# Designing a minibinder for a WXG100 protein

The target is a WXG100 family type VII secretion target protein from Nocardioides. Its binding site is mostly helical, combining aliphatic and aromatic side chains with polar and charged ones.

Target sequence: MTLQAELAALDRASQQIGQIRAGLVDEHTTLKTQVDDLLDARWSGEAAEQFRTAWTQWCQGMSDVLSGLGLESAAIAATRAELAGTDRDRADAAQALHQRLTDRLG

The binder has 76 residues and meets the site with two helices.

Starting sequence: MTNSEKKAFLEDLIKVLETQKSMDDKIAALGSLPPIVRAGQKQHQAALDIQAKVVDEQLAEAKAKLAALGDTEADN

Here is the predicted structure of the unmutated complex.
């Protein structure tokens, strides 16, 4: 696998994660509005409080997932930067060798 | 609350719970992310499984209540 193929794979993974995260954020925002409508004036009593407790915990879990996807995207970017830097080091070494050979030949 | 209002409420609650279930399923599928990077979701998986079970139970209960309401409303 070439370095360019590895970099492209990291770019695709980062884009895929970003698209999944954006979709979940959109769905979560819409869902909060729908739940607020139910709980505002349409539902009360013990069952509503039990749902509210479970809903709060579910929202916290969703927030943790969205944060984790953000961290994963950042980790992919860091890996890509490392690989791109390694390629630059190899190119710099080849350039340095070329210059030394040119100098010796005169 | 009228029976029509109870039905509309239960239908809206079921829609919420089905959306939660769909989102939980999408999160579970994140385990198929490309193998180049491994991060994130695994540290939250146990809590996610518990939450998904609660959503399933709530969905089953809401559907049962809706079905029971339809039986009592057939004469109105």
């Amino acid at each position: 696998m070439t370095l360019q193929a590895e970099l492209a794979a990291l770019d695709r993974a980062s884009q895929q994660i970003g698209q999944i995260r954006a979709g979940l954020v959109d769905e979560h925002t819409t869902l909060k509005t729908q739940v607020d409508d139910l709980l505002d004036a349409r539902w009360s009593g013990e069952a509503a409080e039990q749902f509210r407790t479970a809903w709060t915990q579910w929202c916290q879990g969703m927030s943790d997932v969205l944060s984790g996807l953000g961290l994963e995207s950042a980790a992919i970017a860091a890996t890509r930067a490392e690989l791109a830097g390694t390629d630059r080091d190899r190119a710099d070494a080849a350039q340095a060798l070329h210059q030394r050979l040119t100098d010796r030949l005169g | 609350m009228t029976n029509s209002e109870k039905k509309a409420f239960l239908e809206d609650l079921i829609k919420v719970l089905e959306t939660q279930k769909s989102m939980d399923d999408k999160i579970a599928a994140l385990g198929s992310l490309p193998p180049i990077v491994r991060a994130g979701q695994k540290q939250h998986q146990a809590a996610l499984d518990i939450q998904a079970k609660v959503v399933d139970e709530q969905l089953a209960e809401a559907k049962a209540k809706l079905a029971a309401l339809g039986d009592t409303e057939a004469d109105n």

All structures and outcomes here are computed predictions rather than measurements, so real binding may differ.

## 1. Position 27

In the binder's first helix, Ile27 touches target Met62 and Val65. What comes of changing isoleucine 27 to leucine?

The substitution is expected to help, and this design becomes the running best. Leu27 keeps those partners and adds target Leu24, probably because its different branching fits this hydrophobic patch better.

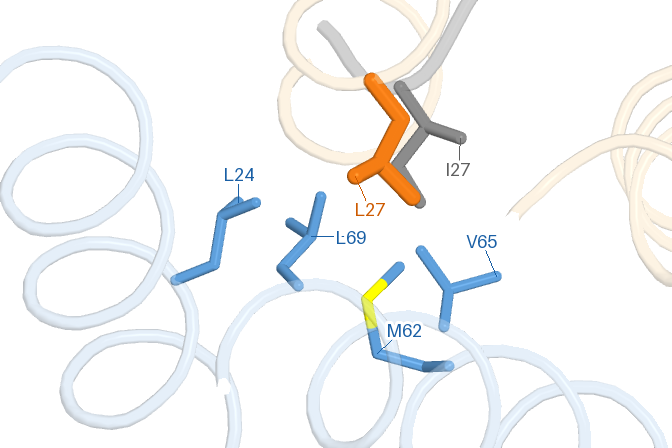
Isoleucine 27 (gray) to leucine (orange), with target Leu24, Met62, Val65 and Leu69 in blue. Throughout, dashed lines are the polar contacts of just the one model drawn; the text goes by what most predictions agree on, which may be fewer bonds.

## 2. Position 37

Val37, in the binder's second helix, only grazes target Ile17, Glu72 and Ile76. How does valine 37 to serine fare?

The prediction is essentially unchanged, so valine stays. Ser37 makes a backbone hydrogen bond with target Glu72, and binder Ile36 meets target Ile17, without evident benefit.

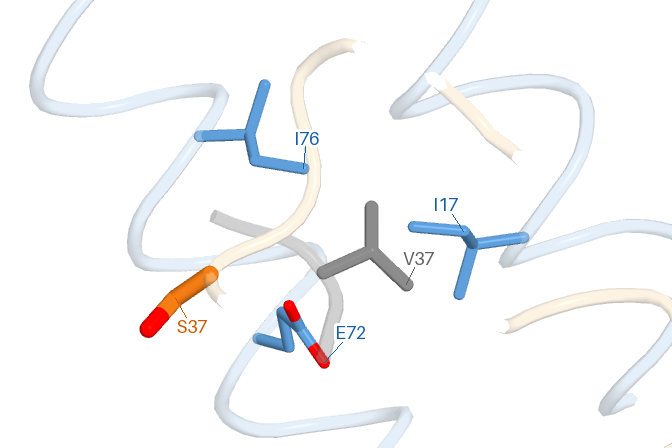
Valine 37 to serine, beside target Ile17, Glu72 and Ile76.

## 3. Position 37

Given the same faint contacts with target Ile17, Glu72 and Ile76, what about valine 37 to lysine?

This design comes out level with the running best and is set aside. Lys37 finds no lasting partner, suggesting that this side chain matters little in the current pose.

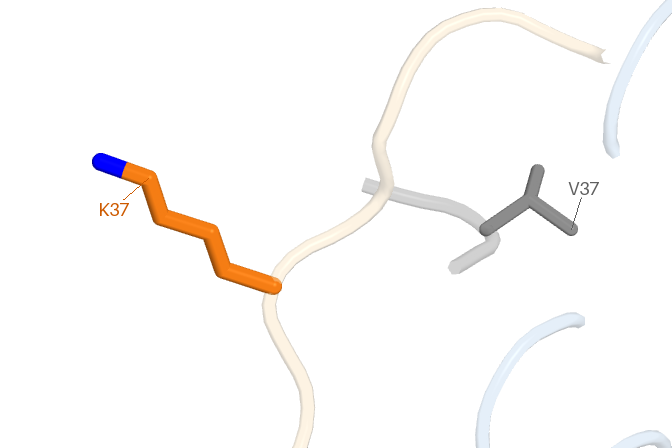
Valine 37 to lysine, with the old binder laid onto the new pose and no target residue near enough to draw.

## 4. Positions 33, 44 and 54

The binder's loop residue Leu33 brushes target Gln16 and Ile17. In its second helix, His44 touches target Asp64 and Val65, while Val54 skims target Ala54. What follows from leucine 33 to asparagine, histidine 44 to leucine and valine 54 to isoleucine?

Together they are predicted to strengthen binding, and all are carried forward. The binder shifts, with Leu44 against target Trp58, Gly61 and Met62, and Ile54 against target Trp43, Gln50 and Phe51. Asn33 has no stable contact. Binder Pro34 reaches target Glu72 and binder Val37 reaches target Gly68 and Leu69, while binder Asp24 loses its hydrogen bond to target Trp58. Better hydrophobic coverage of the aromatic rings may explain the gain, but no single substitution can be credited.

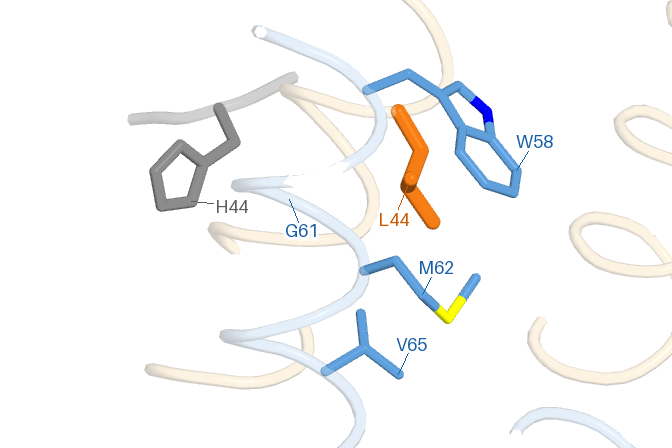
Histidine 44 to leucine near target Trp58, Gly61, Met62 and Val65, with the old binder laid onto the new pose.

## 5. Position 27

Binder Leu27 now rests against target Leu24 and Val65. What is the effect of leucine 27 to glutamate?

The design falls far behind the running best in the prediction. The pose moves, and Glu27 keeps target Val65 but loses Leu24. Placing a carboxylate among hydrophobic side chains is probably costly, because it sheds water without gaining a polar partner.

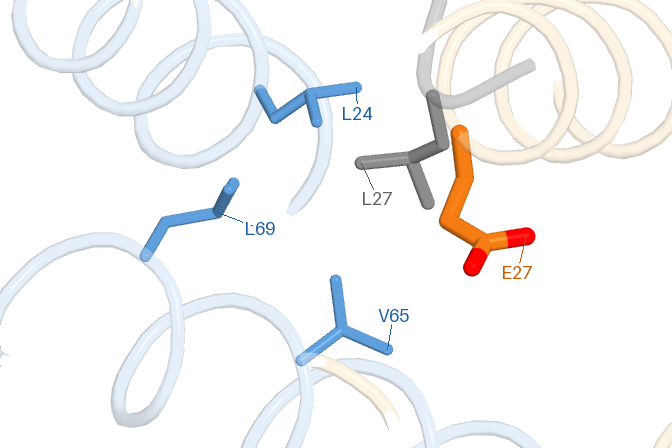
Leucine 27 to glutamate, with target Leu24, Val65 and Leu69.

## 6. Position 20

Gln20, in the binder's first helix, lies against target Trp58. Does glutamine 20 to valine help or hurt?

It is expected to hurt badly. Val20 touches target Leu31 and Trp58, but binder Gln43 loses its contacts with target Gln57 and Gly61. A short, branched side chain may seat the helices less well, despite its hydrophobic neighbors.

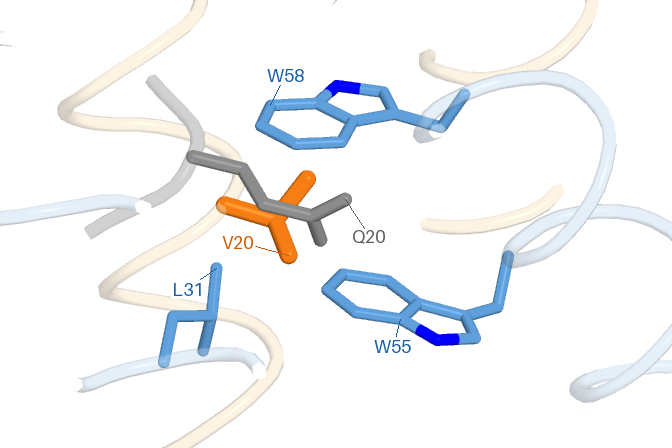
Glutamine 20 to valine, among target Leu31, Trp55 and Trp58.

## 7. Positions 26, 36 and 47

Lys26 in the binder's first helix forms a salt bridge with target Glu27. In the second, Ile36 touches target Asp64, and Ala47 meets target Gln57 and Trp58. How do lysine 26 to histidine, isoleucine 36 to valine and alanine 47 to serine fare together?

Binding is predicted to weaken greatly. In a shifted pose, His26 hydrogen-bonds to target Glu27, and Val36 only brushes target Leu69. Ser47 touches target Trp58 and hydrogen-bonds to the backbone of target Gln57. Losing the salt bridge may contribute, though this design cannot separate the substitutions.

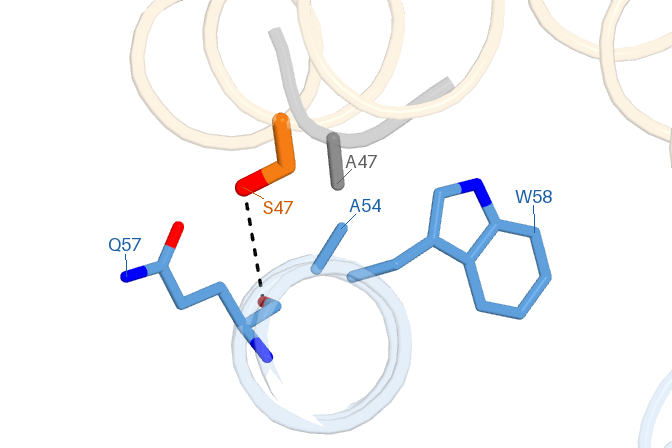
Alanine 47 to serine, beside target Ala54, Gln57 and Trp58.

## 8. Position 43

Gln43, in the binder's second helix, lies along target Gln57, Gln60 and Gly61 and hydrogen-bonds to the Gln57 backbone. What does glutamine 43 to tryptophan do?

The prediction puts this design far behind. Trp43 scarcely reaches target Gly61, and binder Leu44, Ala47 and Ile50 each lose some packing. The rigid ring apparently cannot follow the target helix as glutamine does.

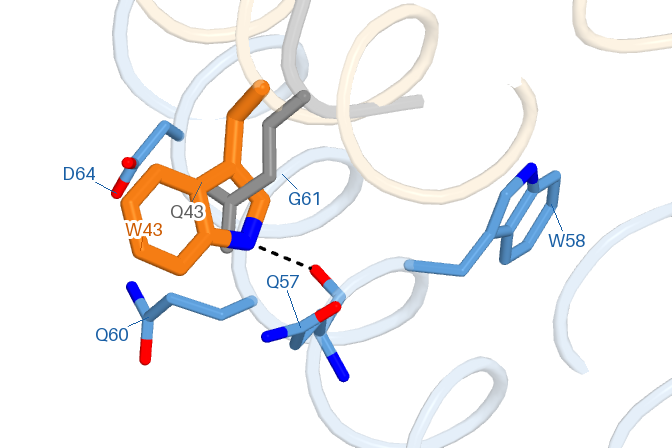
Glutamine 43 to tryptophan, with target Gln57, Trp58, Gln60, Gly61 and Asp64.

## 9. Positions 16 and 30

Along the binder's first helix, Val16 touches target Leu31 and Val35, and Leu30 touches target Ile20. What results from valine 16 to methionine with leucine 30 to isoleucine?

Little change is expected, and the running best stands. Met16 adds target Gln34 and Leu38, while Ile30 adds target Leu69. The pair seems tolerated, but the extra contacts bring no clear gain.

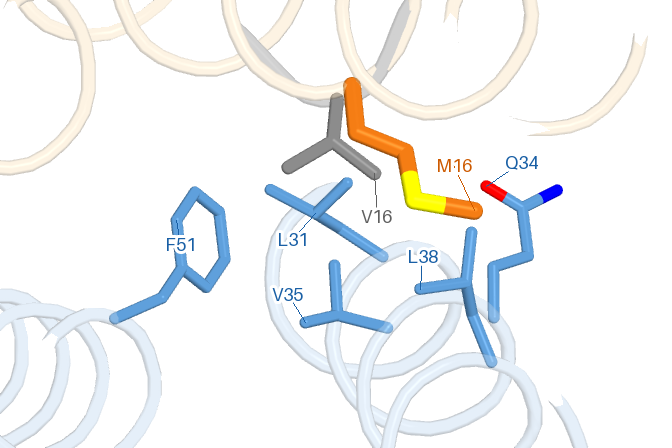
Valine 16 to methionine, near target Leu31, Gln34, Val35, Leu38 and Phe51.

## 10. Positions 9 and 19

In the binder's first helix, Phe9 sits against target Leu38, Arg42 and Trp43, and Thr19 against target Leu31. What happens with phenylalanine 9 to methionine and threonine 19 to methionine?

The pair is predicted to weaken binding. The pose shifts, Met9 loses target Arg42, and Met19 simply retains target Leu31. Phenylalanine's flat ring may suit its patch better, although either substitution could be responsible.

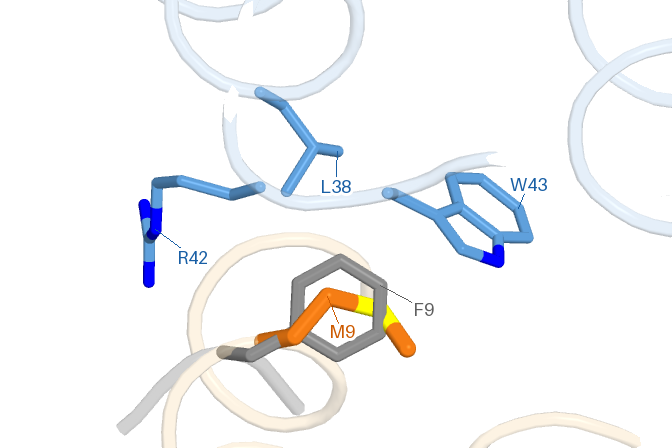
Phenylalanine 9 to methionine, with target Leu38, Arg42 and Trp43.

## 11. Position 47

Binder Ala47 faces target Gln57 and Trp58. How does alanine 47 to tryptophan compare?

It comes out behind in the prediction. Trp47 reaches target Trp58, Gly61 and Met62, but the binder moves, and its Pro34 and Val37 lose their contacts with target Glu72, Gly68 and Leu69. Making room for the ring likely disturbs the wider interface.

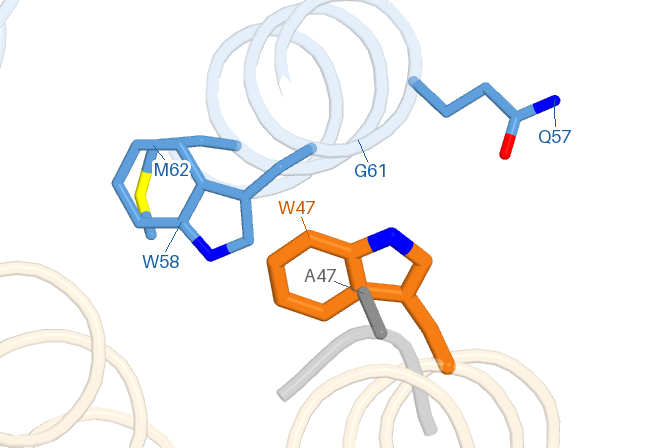
Alanine 47 to tryptophan near target Gln57, Trp58, Gly61 and Met62, with the old binder laid onto the new pose.

## 12. Position 43

Binder Gln43 contacts target Gln57, Gln60 and Gly61. What about glutamine 43 to proline?

This substitution is expected to hurt. Pro43 makes no lasting target contact, and the pose shifts. A new salt bridge between binder Arg38 and target Glu72 does not compensate. Like tryptophan, proline probably suffers from losing glutamine's close fit, and it may also distort the helix.

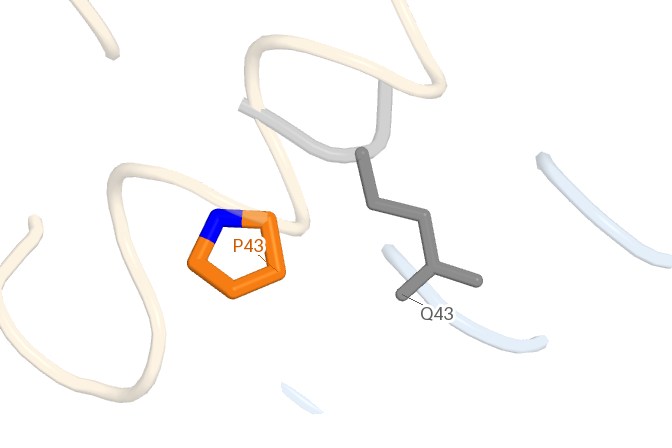
Glutamine 43 to proline, with the old binder laid onto the new pose and no target residue near enough to draw.

## 13. Position 47

With binder Ala47 against target Gln57 and Trp58, what does alanine 47 to isoleucine do?

Much weaker binding is predicted. The binder shifts so that Ile47 meets target Gly61 and Val65 instead, and binder Pro34 leaves target Glu72. Crowding is plausible, but size cannot explain everything, since the larger tryptophan costs less.

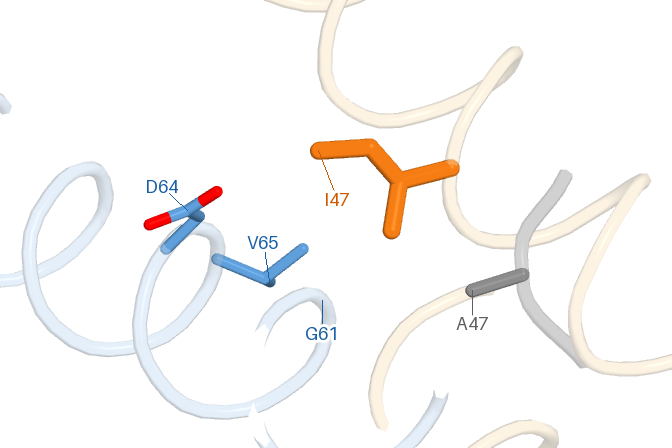
Alanine 47 to isoleucine near target Gly61, Asp64 and Val65, with the old binder laid onto the new pose.

## 14. Positions 24 and 48

Asp24 in the binder's first helix and Leu48 in its second both lightly touch target Trp58. What comes of aspartate 24 to methionine with leucine 48 to tryptophan?

The design comes out ahead in the prediction and becomes the running best. Met24 settles against target Trp58, which Trp48 only grazes. Replacing a charge with a flexible hydrophobic chain beside that ring may help, though neither substitution is tested alone. Binder Gln43 loses its hydrogen bond to target Gln57, so that bond appears dispensable.

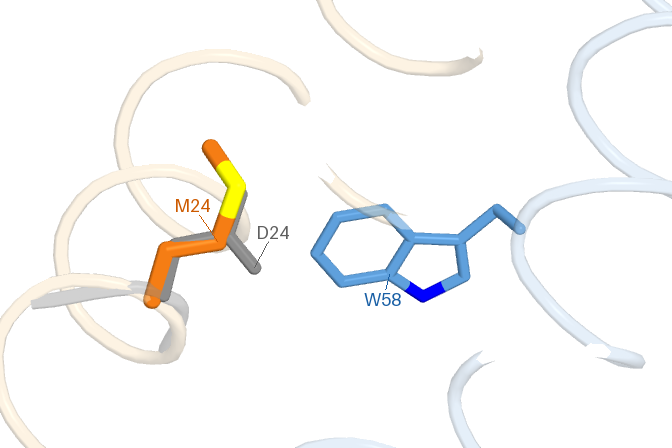
Aspartate 24 to methionine, beside target Trp58.

## 15. Position 47

Binder Ala47 still touches target Gln57 and Trp58. How does alanine 47 to serine fare on its own?

It is expected to hurt severely. Ser47 keeps target Gln57 but loses Trp58, and farther away binder Leu13 loses target Phe51. Even a small polar group seems to suit this spot less than alanine's methyl, and serine is also less favorable in helices.

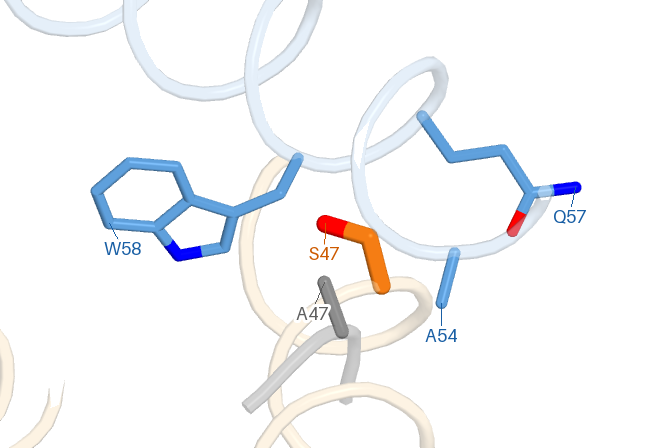
Alanine 47 to serine, with target Ala54, Gln57 and Trp58.

## 16. Position 30

Near the end of the binder's first helix, Leu30 covers target Gln16 and Ile20. What is the effect of leucine 30 to glycine?

In the prediction, the design trails far behind the running best. Gly30 retains only a faint contact with target Ile20. Removing the side chain likely uncovers hydrophobic surface and loosens the helix.

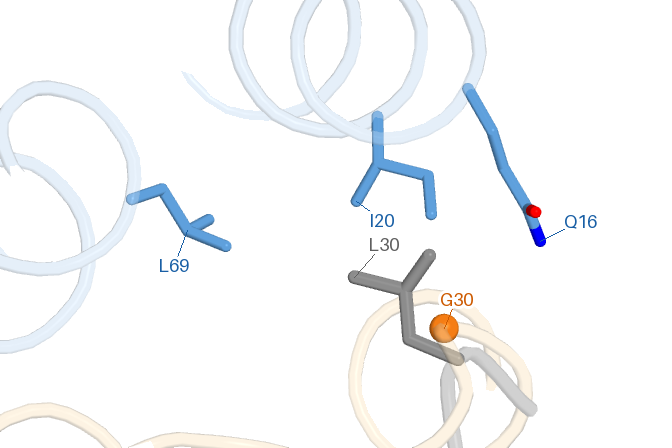
Leucine 30 to glycine, near target Gln16, Ile20 and Leu69.

## What this target wants from a binder

Design 14 is the best overall, far ahead of the start in the prediction. It carries isoleucine 27 to leucine, leucine 33 to asparagine, histidine 44 to leucine, valine 54 to isoleucine, aspartate 24 to methionine and leucine 48 to tryptophan.

Final sequence: MTNSEKKAFLEDLIKVLETQKSMMDKLAALGSNPPIVRAGQKQLQAAWDIQAKIVDEQLAEAKAKLAALGDTEADN

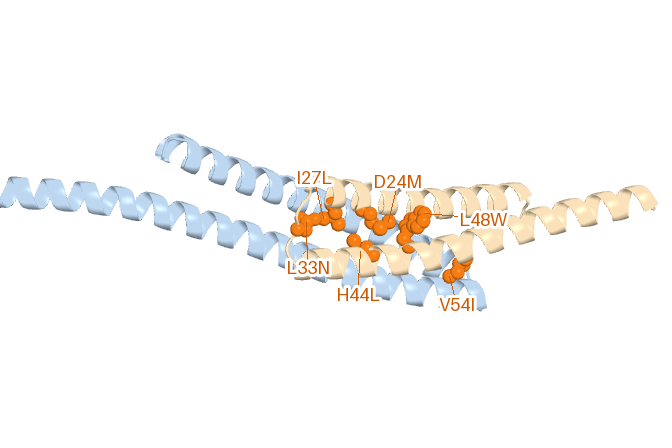
The final complex, with the target pale blue, the binder pale orange and side chains that differ from the start as orange spheres.

The predictions favor a long, mostly hydrophobic interface centered on target Trp58, which binder Gln20, Met23, Met24, Leu44 and Ala47 surround. Toward one end, binder Phe9, Leu13 and Ile54 cover the patch around target Trp43 and Phe51. Toward the other, aliphatic side chains at binder positions 27 and 30 cover target Ile20, Leu24 and Val65. Binder Asp12 and Lys26 form salt bridges with target Arg42 and Glu27, respectively. Several of these choices rest on grouped substitutions or on contacts alone.

The clearest predicted preferences in the binder are leucine at 27, alanine at 47, a hydrophobic side chain at 30, and glutamine at 20 and 43. The predictions argue against a negative charge at 27, glycine at 30, valine at 20, tryptophan or proline at 43, and larger or polar side chains at 47. They favor hydrophobic groups where the shape fits, since a new local contact often comes with losses elsewhere.